The target is an anti-sigma factor antagonist from Planctomycetota.

Target sequence: MSEQEINITNAAGGIMVSPEGDIDMHRSPELRNVLRSVNEKKPKRLIINLEKVGYMDSSGLATLVECMRTAKGNQTEMILCGMNDRVRAIFEIARLDQFFIIVPTVDDIAV

Starting binder: SAEVDAAFDRTAGEYFVLLNQLGRTLARMEREGATPETEREAARLYRLMDQKVRRMQELWALMN

Modelled complex:
């Protein structure tokens, strides 16, 4: 049953992508493919809900930076939400948090 | 511009190469203990990564 699961839903006026589990070098390629596919639709808003993500390494960070850069080129508002303290700290230690819109939960995203 | 976009992408790629190198250096230090050589290498990588983040910030500000 359990596989790397990446749920795609509509929420908060955009497309929401909700990966589950750790995002490491084994799981990043699937997430990258999903995010590229969503970005090709050029939505007004792309939300990445990290509430079920416990850990992320550099491959996950690289995937999100690539997604963010593409979203900016498409004029897509990219928002990260649901980070636990560990994942948020990884962004801050890497000094990449300043490039992202980060909010606590999907409910904190204005519609 | 396409030139600014490409420069950002290139700089981000260079940053992640450095981050991966730093991860390997830190893992070696944890496994074998820090030495003057590994400490110097980690310090070098941190400085280079900081330069790349600053460049990414400058380029990001120029993008629409």
């Amino acid at each position: 049953m359990s596989e790397q699961e990446i749920n795609i839903t509509n929420a908060a006026g955009g497309i929401m992508v909700s990966p589950e589990g750790d995002i490491d070098m084994h799981r990043s390629p699937e997430l990258r493919n999903v995010l590229r596919s969503v970005n090709e639709k050029k939505p007004k808003r792309l939300i990445i809900n990290l509430e079920k993500v416990g850990y992320m390494d550099s491959s996950g960070l690289a995937t999100l930076v690539e997604c963010m850069r593409t979203a900016k080129g498409n004029q897509t508002e990219m928002i990260l939400c649901g980070m636990n303290d560990r994942v948020r700290a990884i962004f801050e230690i890497a000094r990449l948090d300043q490039f992202f819109i980060i909010v606590p939960t999907v409910d904190d995203i204005a519609v | 511009s396409a030139e600014v976009d490409a420069a950002f992408d290139r700089t981000a790629g260079e940053y992640f190469v450095l981050l991966n190198q730093l991860g390997r250096t830190l893992a070696r230090m944890e496994r074998e203990g820090a030495t003057p050589e590994t400490e110097r290498e980690a310090a070098r990588l941190y400085r280079l990564m900081d330069q790349k983040v600053r460049r990414m910030q400058e380029l990001w500000a120029l993008m629409n």

All structures and effects on binding here are a model's predictions, not measurements.

## Round 1: L26R

Binder L26, on helix 1, has no steady contact with the target. The arginine variant is predicted to bind more strongly and becomes the parent. R26 finds no steady partner either, and binder V53 stops packing on target R95, so the contacts don't explain the gain.

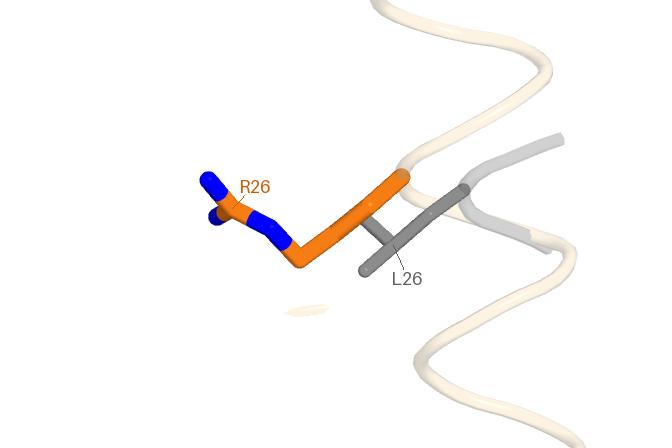
L26R, with no target residue near enough to draw; in close-ups, old side chains are gray, new ones orange and target residues blue. Each close-up shows one of several predicted models, with close polar atoms joined by dashes; a bond that most other predictions lack is treated as absent in the text.

## Round 2: F8Y

Binder F8, on helix 1, packs against target M68 and R69. In the model, tyrosine seems to hurt binding badly, and no convincing complex forms. Perhaps the added hydroxyl has no room or no partner.

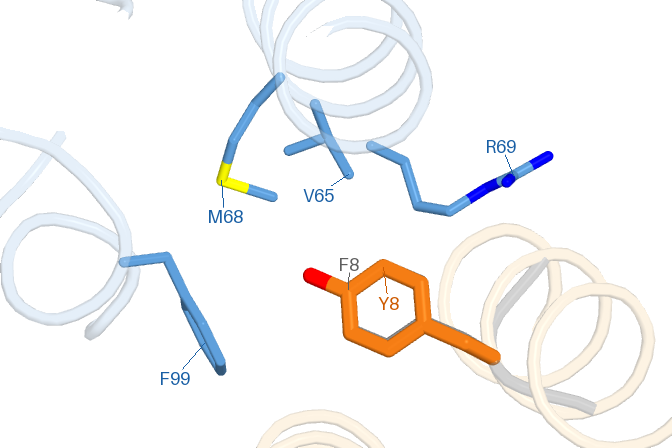
F8Y laid onto the parent's pose, with target V65, M68, R69 and F99.

## Round 3: Y15F

Binder Y15, on helix 1, rests on target A94 and L96 and hydrogen-bonds to the A94 backbone. With phenylalanine, predicted affinity drops. The ring keeps its packing, but the hydrogen bond goes with the hydroxyl, which probably accounts for the loss.

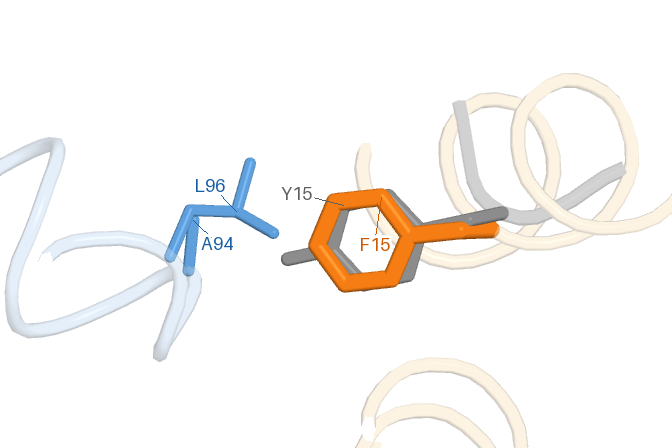
Y15F beside target A94 and L96.

## Round 4: M56A

Binder M56, on helix 2, lies against target F99. Swap in alanine and the modelled binder ends up far weaker, with no reliable placement. A methyl group presumably cannot cover the ring as methionine does.

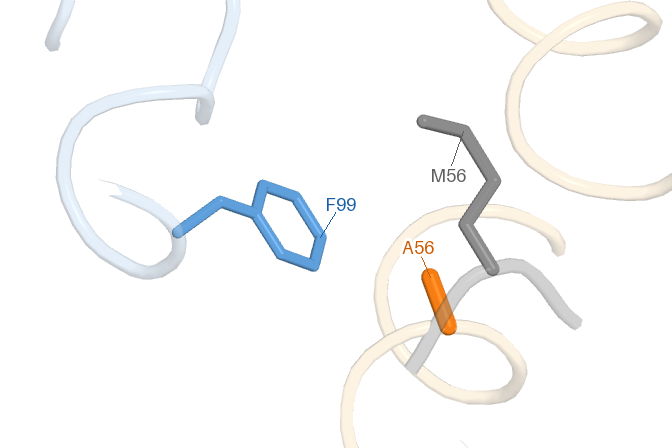
M56A beside target F99.

## Round 5: A12E and N20H

On binder helix 1, A12 grazes target V65 and N20 hydrogen-bonds to target S58. Together, the substitutions are predicted to strongly disfavor complex formation. E12 presses on V65, H20 has no steady contact, and packing shifts elsewhere, with binder F16 leaving target L96. A carboxylate against valine could be costly, as could the lost hydrogen bond, but the two can't be separated.

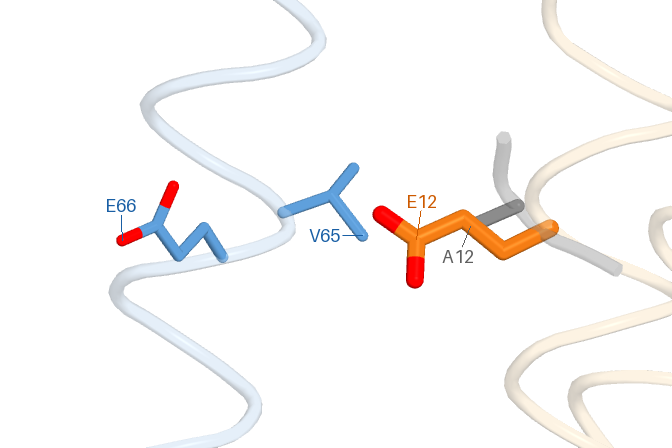
A12E beside target V65 and E66.

## Round 6: V17E

Binder V17, on helix 1, makes no lasting target contact. The glutamate variant is a comparable predicted hit, and the parent stays. E17 also stays clear of the target, presumably why the charge is tolerated.

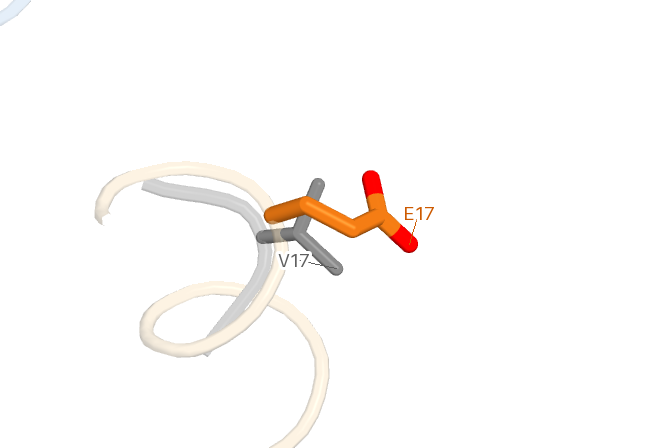
V17E, with no target residue near enough to draw.

## Round 7: N64D

N64, the binder's last residue, just brushes target K72. With aspartate it is computed to be about as effective a binder, and the change isn't kept. D64 only skims target Q75, so this tail probably contributes little.

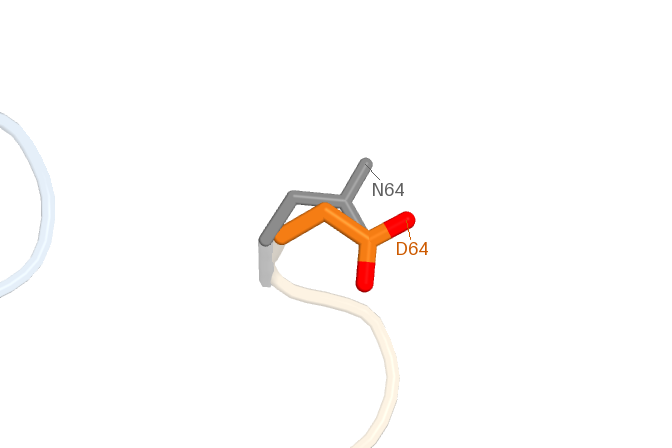
N64D, with no target residue near enough to draw.

## Round 8: F8M

Methionine replaces the binder's F8 ring, which lies on target M68 and R69. This appears very damaging to modelled binding, leaving no trustworthy pose. With tyrosine also failing, the site seems to need both a ring's shape and a nonpolar edge.

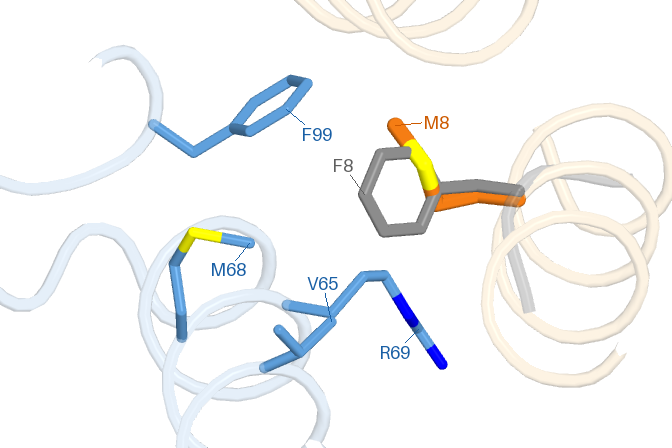
M8 of the F8M variant laid onto the parent's pose, with target V65, M68, R69 and F99.

## Round 9: D5L and F8L

On binder helix 1, D5 forms a salt bridge with target R69, while F8 packs on R69 and M68. The double leucine variant shows a large loss of predicted affinity and cannot be docked with confidence. That fits the other F8 results, though removing D5 may contribute.

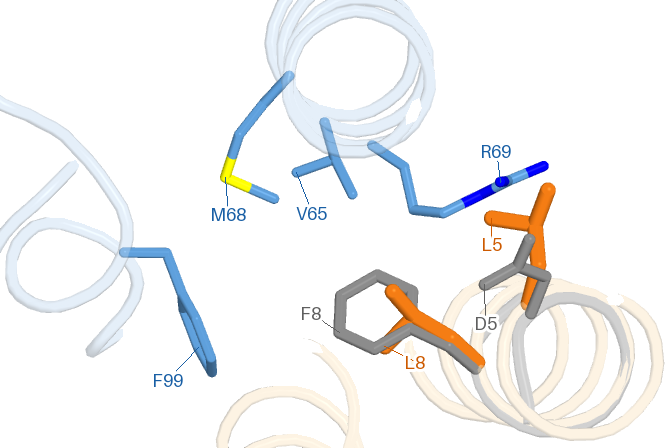
F8L and D5L laid onto the parent's pose, with target V65, M68, R69 and F99.

## Round 10: E30K and Y46N

Neither E30 on binder helix 1 nor Y46 on helix 2 steadily touches the target. With both substitutions, the binder comes out stronger in the prediction and becomes the parent. K30 and N46 make no steady contacts either, so the cause is unclear and neither can take the credit.

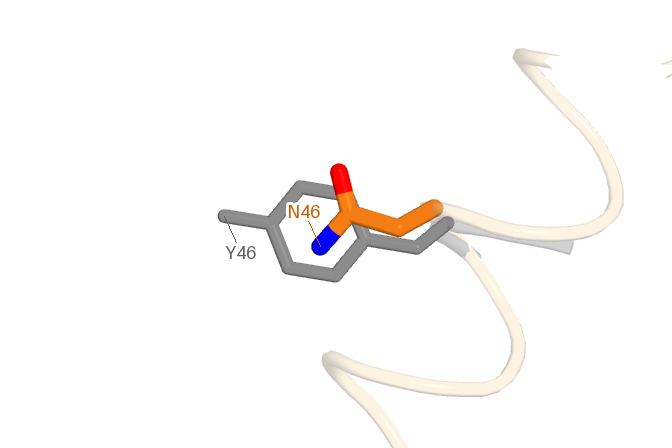
Y46N, with no target residue near enough to draw.

## Round 11: F16M

Binder F16, on helix 1, covers target L61, A62, V65 and L96. Methionine is expected to disfavor the complex. M16 reaches only A62 and E66, the pose shifts, and contacts around target R69 rearrange, breaking its salt bridge to binder D5. The broad ring likely seats the helix on this hydrophobic patch better than a flexible chain can.

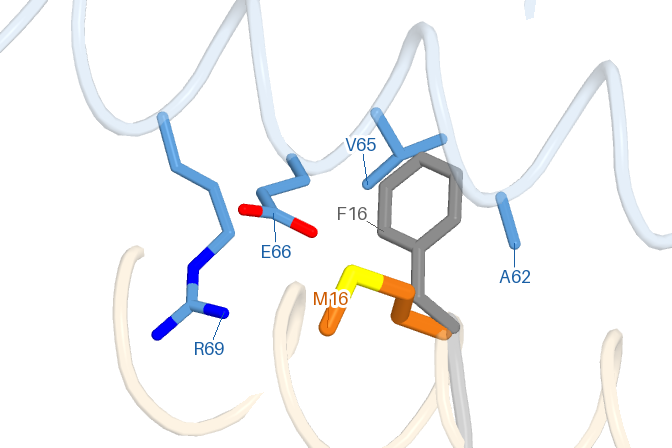
F16M, with the old binder laid onto the new pose, beside target A62, V65, E66 and R69.

## Round 12: V53G

Binder V53, on helix 2, lightly touches target A94, R95, Q98 and F99. The glycine variant is a much weaker predicted hit. G53 only grazes F99, and the binder loses its D5 salt bridge to R69 and its N20 hydrogen bond to S58. Glycine may leave a gap and loosen the helix.

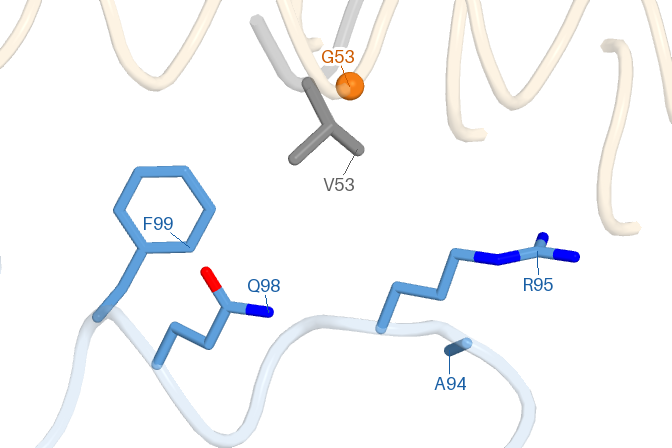
V53G beside target A94, R95, Q98 and F99.

## Round 13: D5Y and F16L

Binder D5 pairs with target R69, and binder F16 spans target L61, A62, V65 and L96. This variant is predicted to bind more weakly than the parent. The pose moves: Y5 packs on K72 and hydrogen-bonds to the G73 backbone, L16 meets A62, V65 and E66, and binder Y15 loses its bond to A94. The resemblance to F16M suggests the missing ring matters, but D5Y may share the blame.

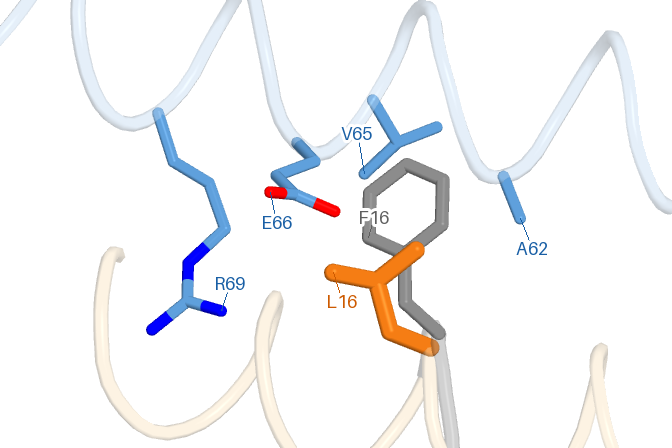
F16L, with the old binder laid onto the new pose, beside target A62, V65, E66 and R69.

## Round 14: W60L

Binder W60, on helix 2, sits against target M68, K72 and F99. Leucine seems to help modelled binding greatly, and this becomes the parent. L60 keeps the same partners, while binder F8 gains F99, L19 gains A94 and R26 reaches I93. The smaller side chain may let the helices settle more snugly. The gain comes despite losing the D5 salt bridge, the N20 hydrogen bond and F16's contact with L96, so those look dispensable here.

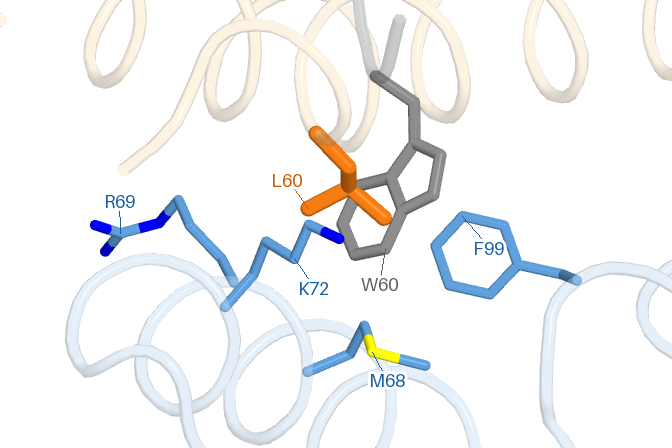
W60L beside target M68, R69, K72 and F99.

## Round 15: N46Y

In this parent, binder N46 packs on target R95. Restoring tyrosine gives essentially no change in predicted affinity, so N46 stays. Y46 also lies on R95, while binder M49 loses that contact, possibly an even trade.

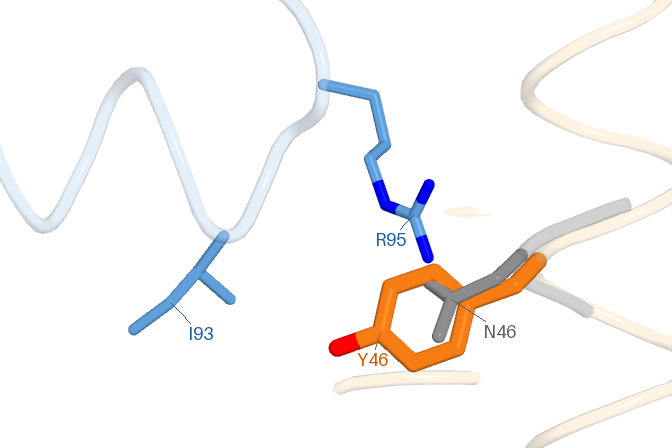
N46Y beside target I93 and R95.

## Round 16: M49N and V53W

On binder helix 2, M49 packs on target A94 and R95, and V53 on target F99. Make both substitutions and the modelled binder ends up weaker. W53 contacts R95, Q98 and F99 and hydrogen-bonds to the R95 backbone, but N49 hardly reaches R95, and binder L19 and R26 leave A94 and I93. Tryptophan's bulk or the missing methionine could each be responsible.

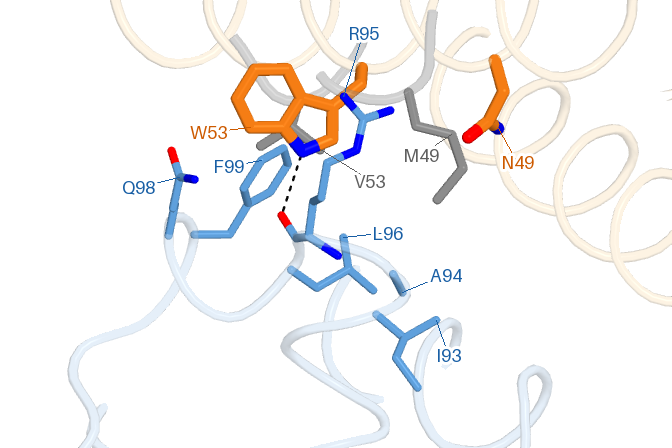
V53W and M49N beside target I93, A94, R95, L96, Q98 and F99.

## Round 17: Q57F

Binder Q57, on helix 2, hydrogen-bonds to the backbone of target Q98 and packs on F99. Phenylalanine likely disfavors complex formation, according to the model. F57 keeps the F99 contact but has no amide for the hydrogen bond, the probable cost.

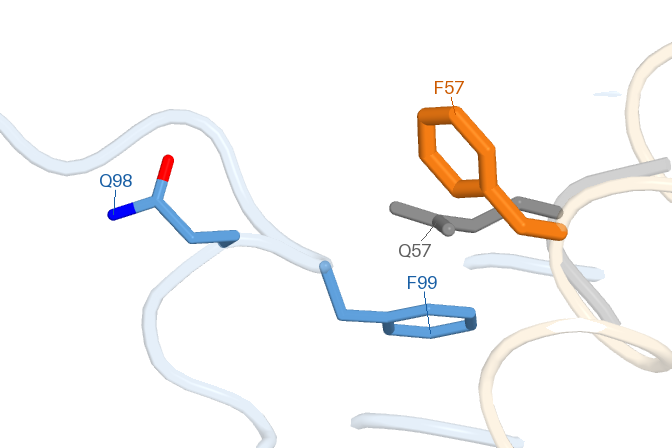
Q57F beside target Q98 and F99.

## What the predictions favor

The best design comes from round 14. It carries L26R, E30K, Y46N and W60L, has a confidently modelled interface and is predicted to bind far better than the start.

Final binder: SAEVDAAFDRTAGEYFVLLNQLGRTRARMKREGATPETEREAARLNRLMDQKVRRMQELLALMN

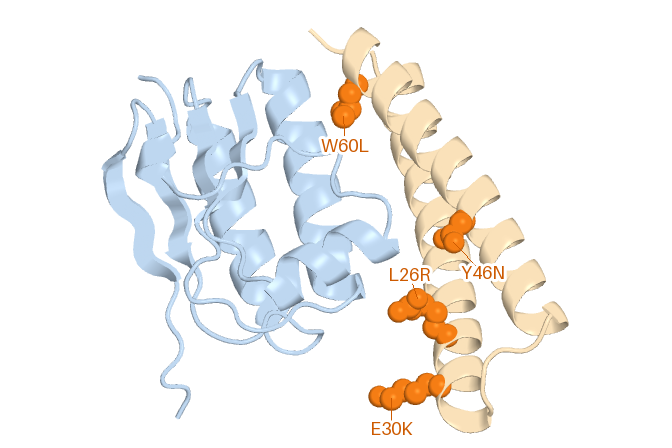
The final complex, with the target pale blue, the binder pale orange and side chains that differ from the start as orange spheres.

The predictions favor close hydrophobic packing on the target's helical face from L61 to K72 and around F99. On binder helix 1, that means phenylalanine at 8, against V65, R69 and F99, and at 16, over L61, A62 and V65. On helix 2, they favor medium-sized nonpolar side chains around F99: V53, M56 and leucine rather than tryptophan at 60.

They also favor hydrogen bonds to the target's backbone, from binder Y15 to A94 and Q57 to Q98. Binder D9 and D50 form salt bridges with target R69 and R95, though neither position was varied. Binder positions 17, 46 and 64 tolerate the changes tried, and the contacts leave the gains with R26 and the K30/N46 pair unexplained.

The changes to avoid, by these predictions, are replacing F8 or F16, stripping the polar group from 15 or 57, cutting back 53 or 56, and combining E12 with H20 or N49 with W53.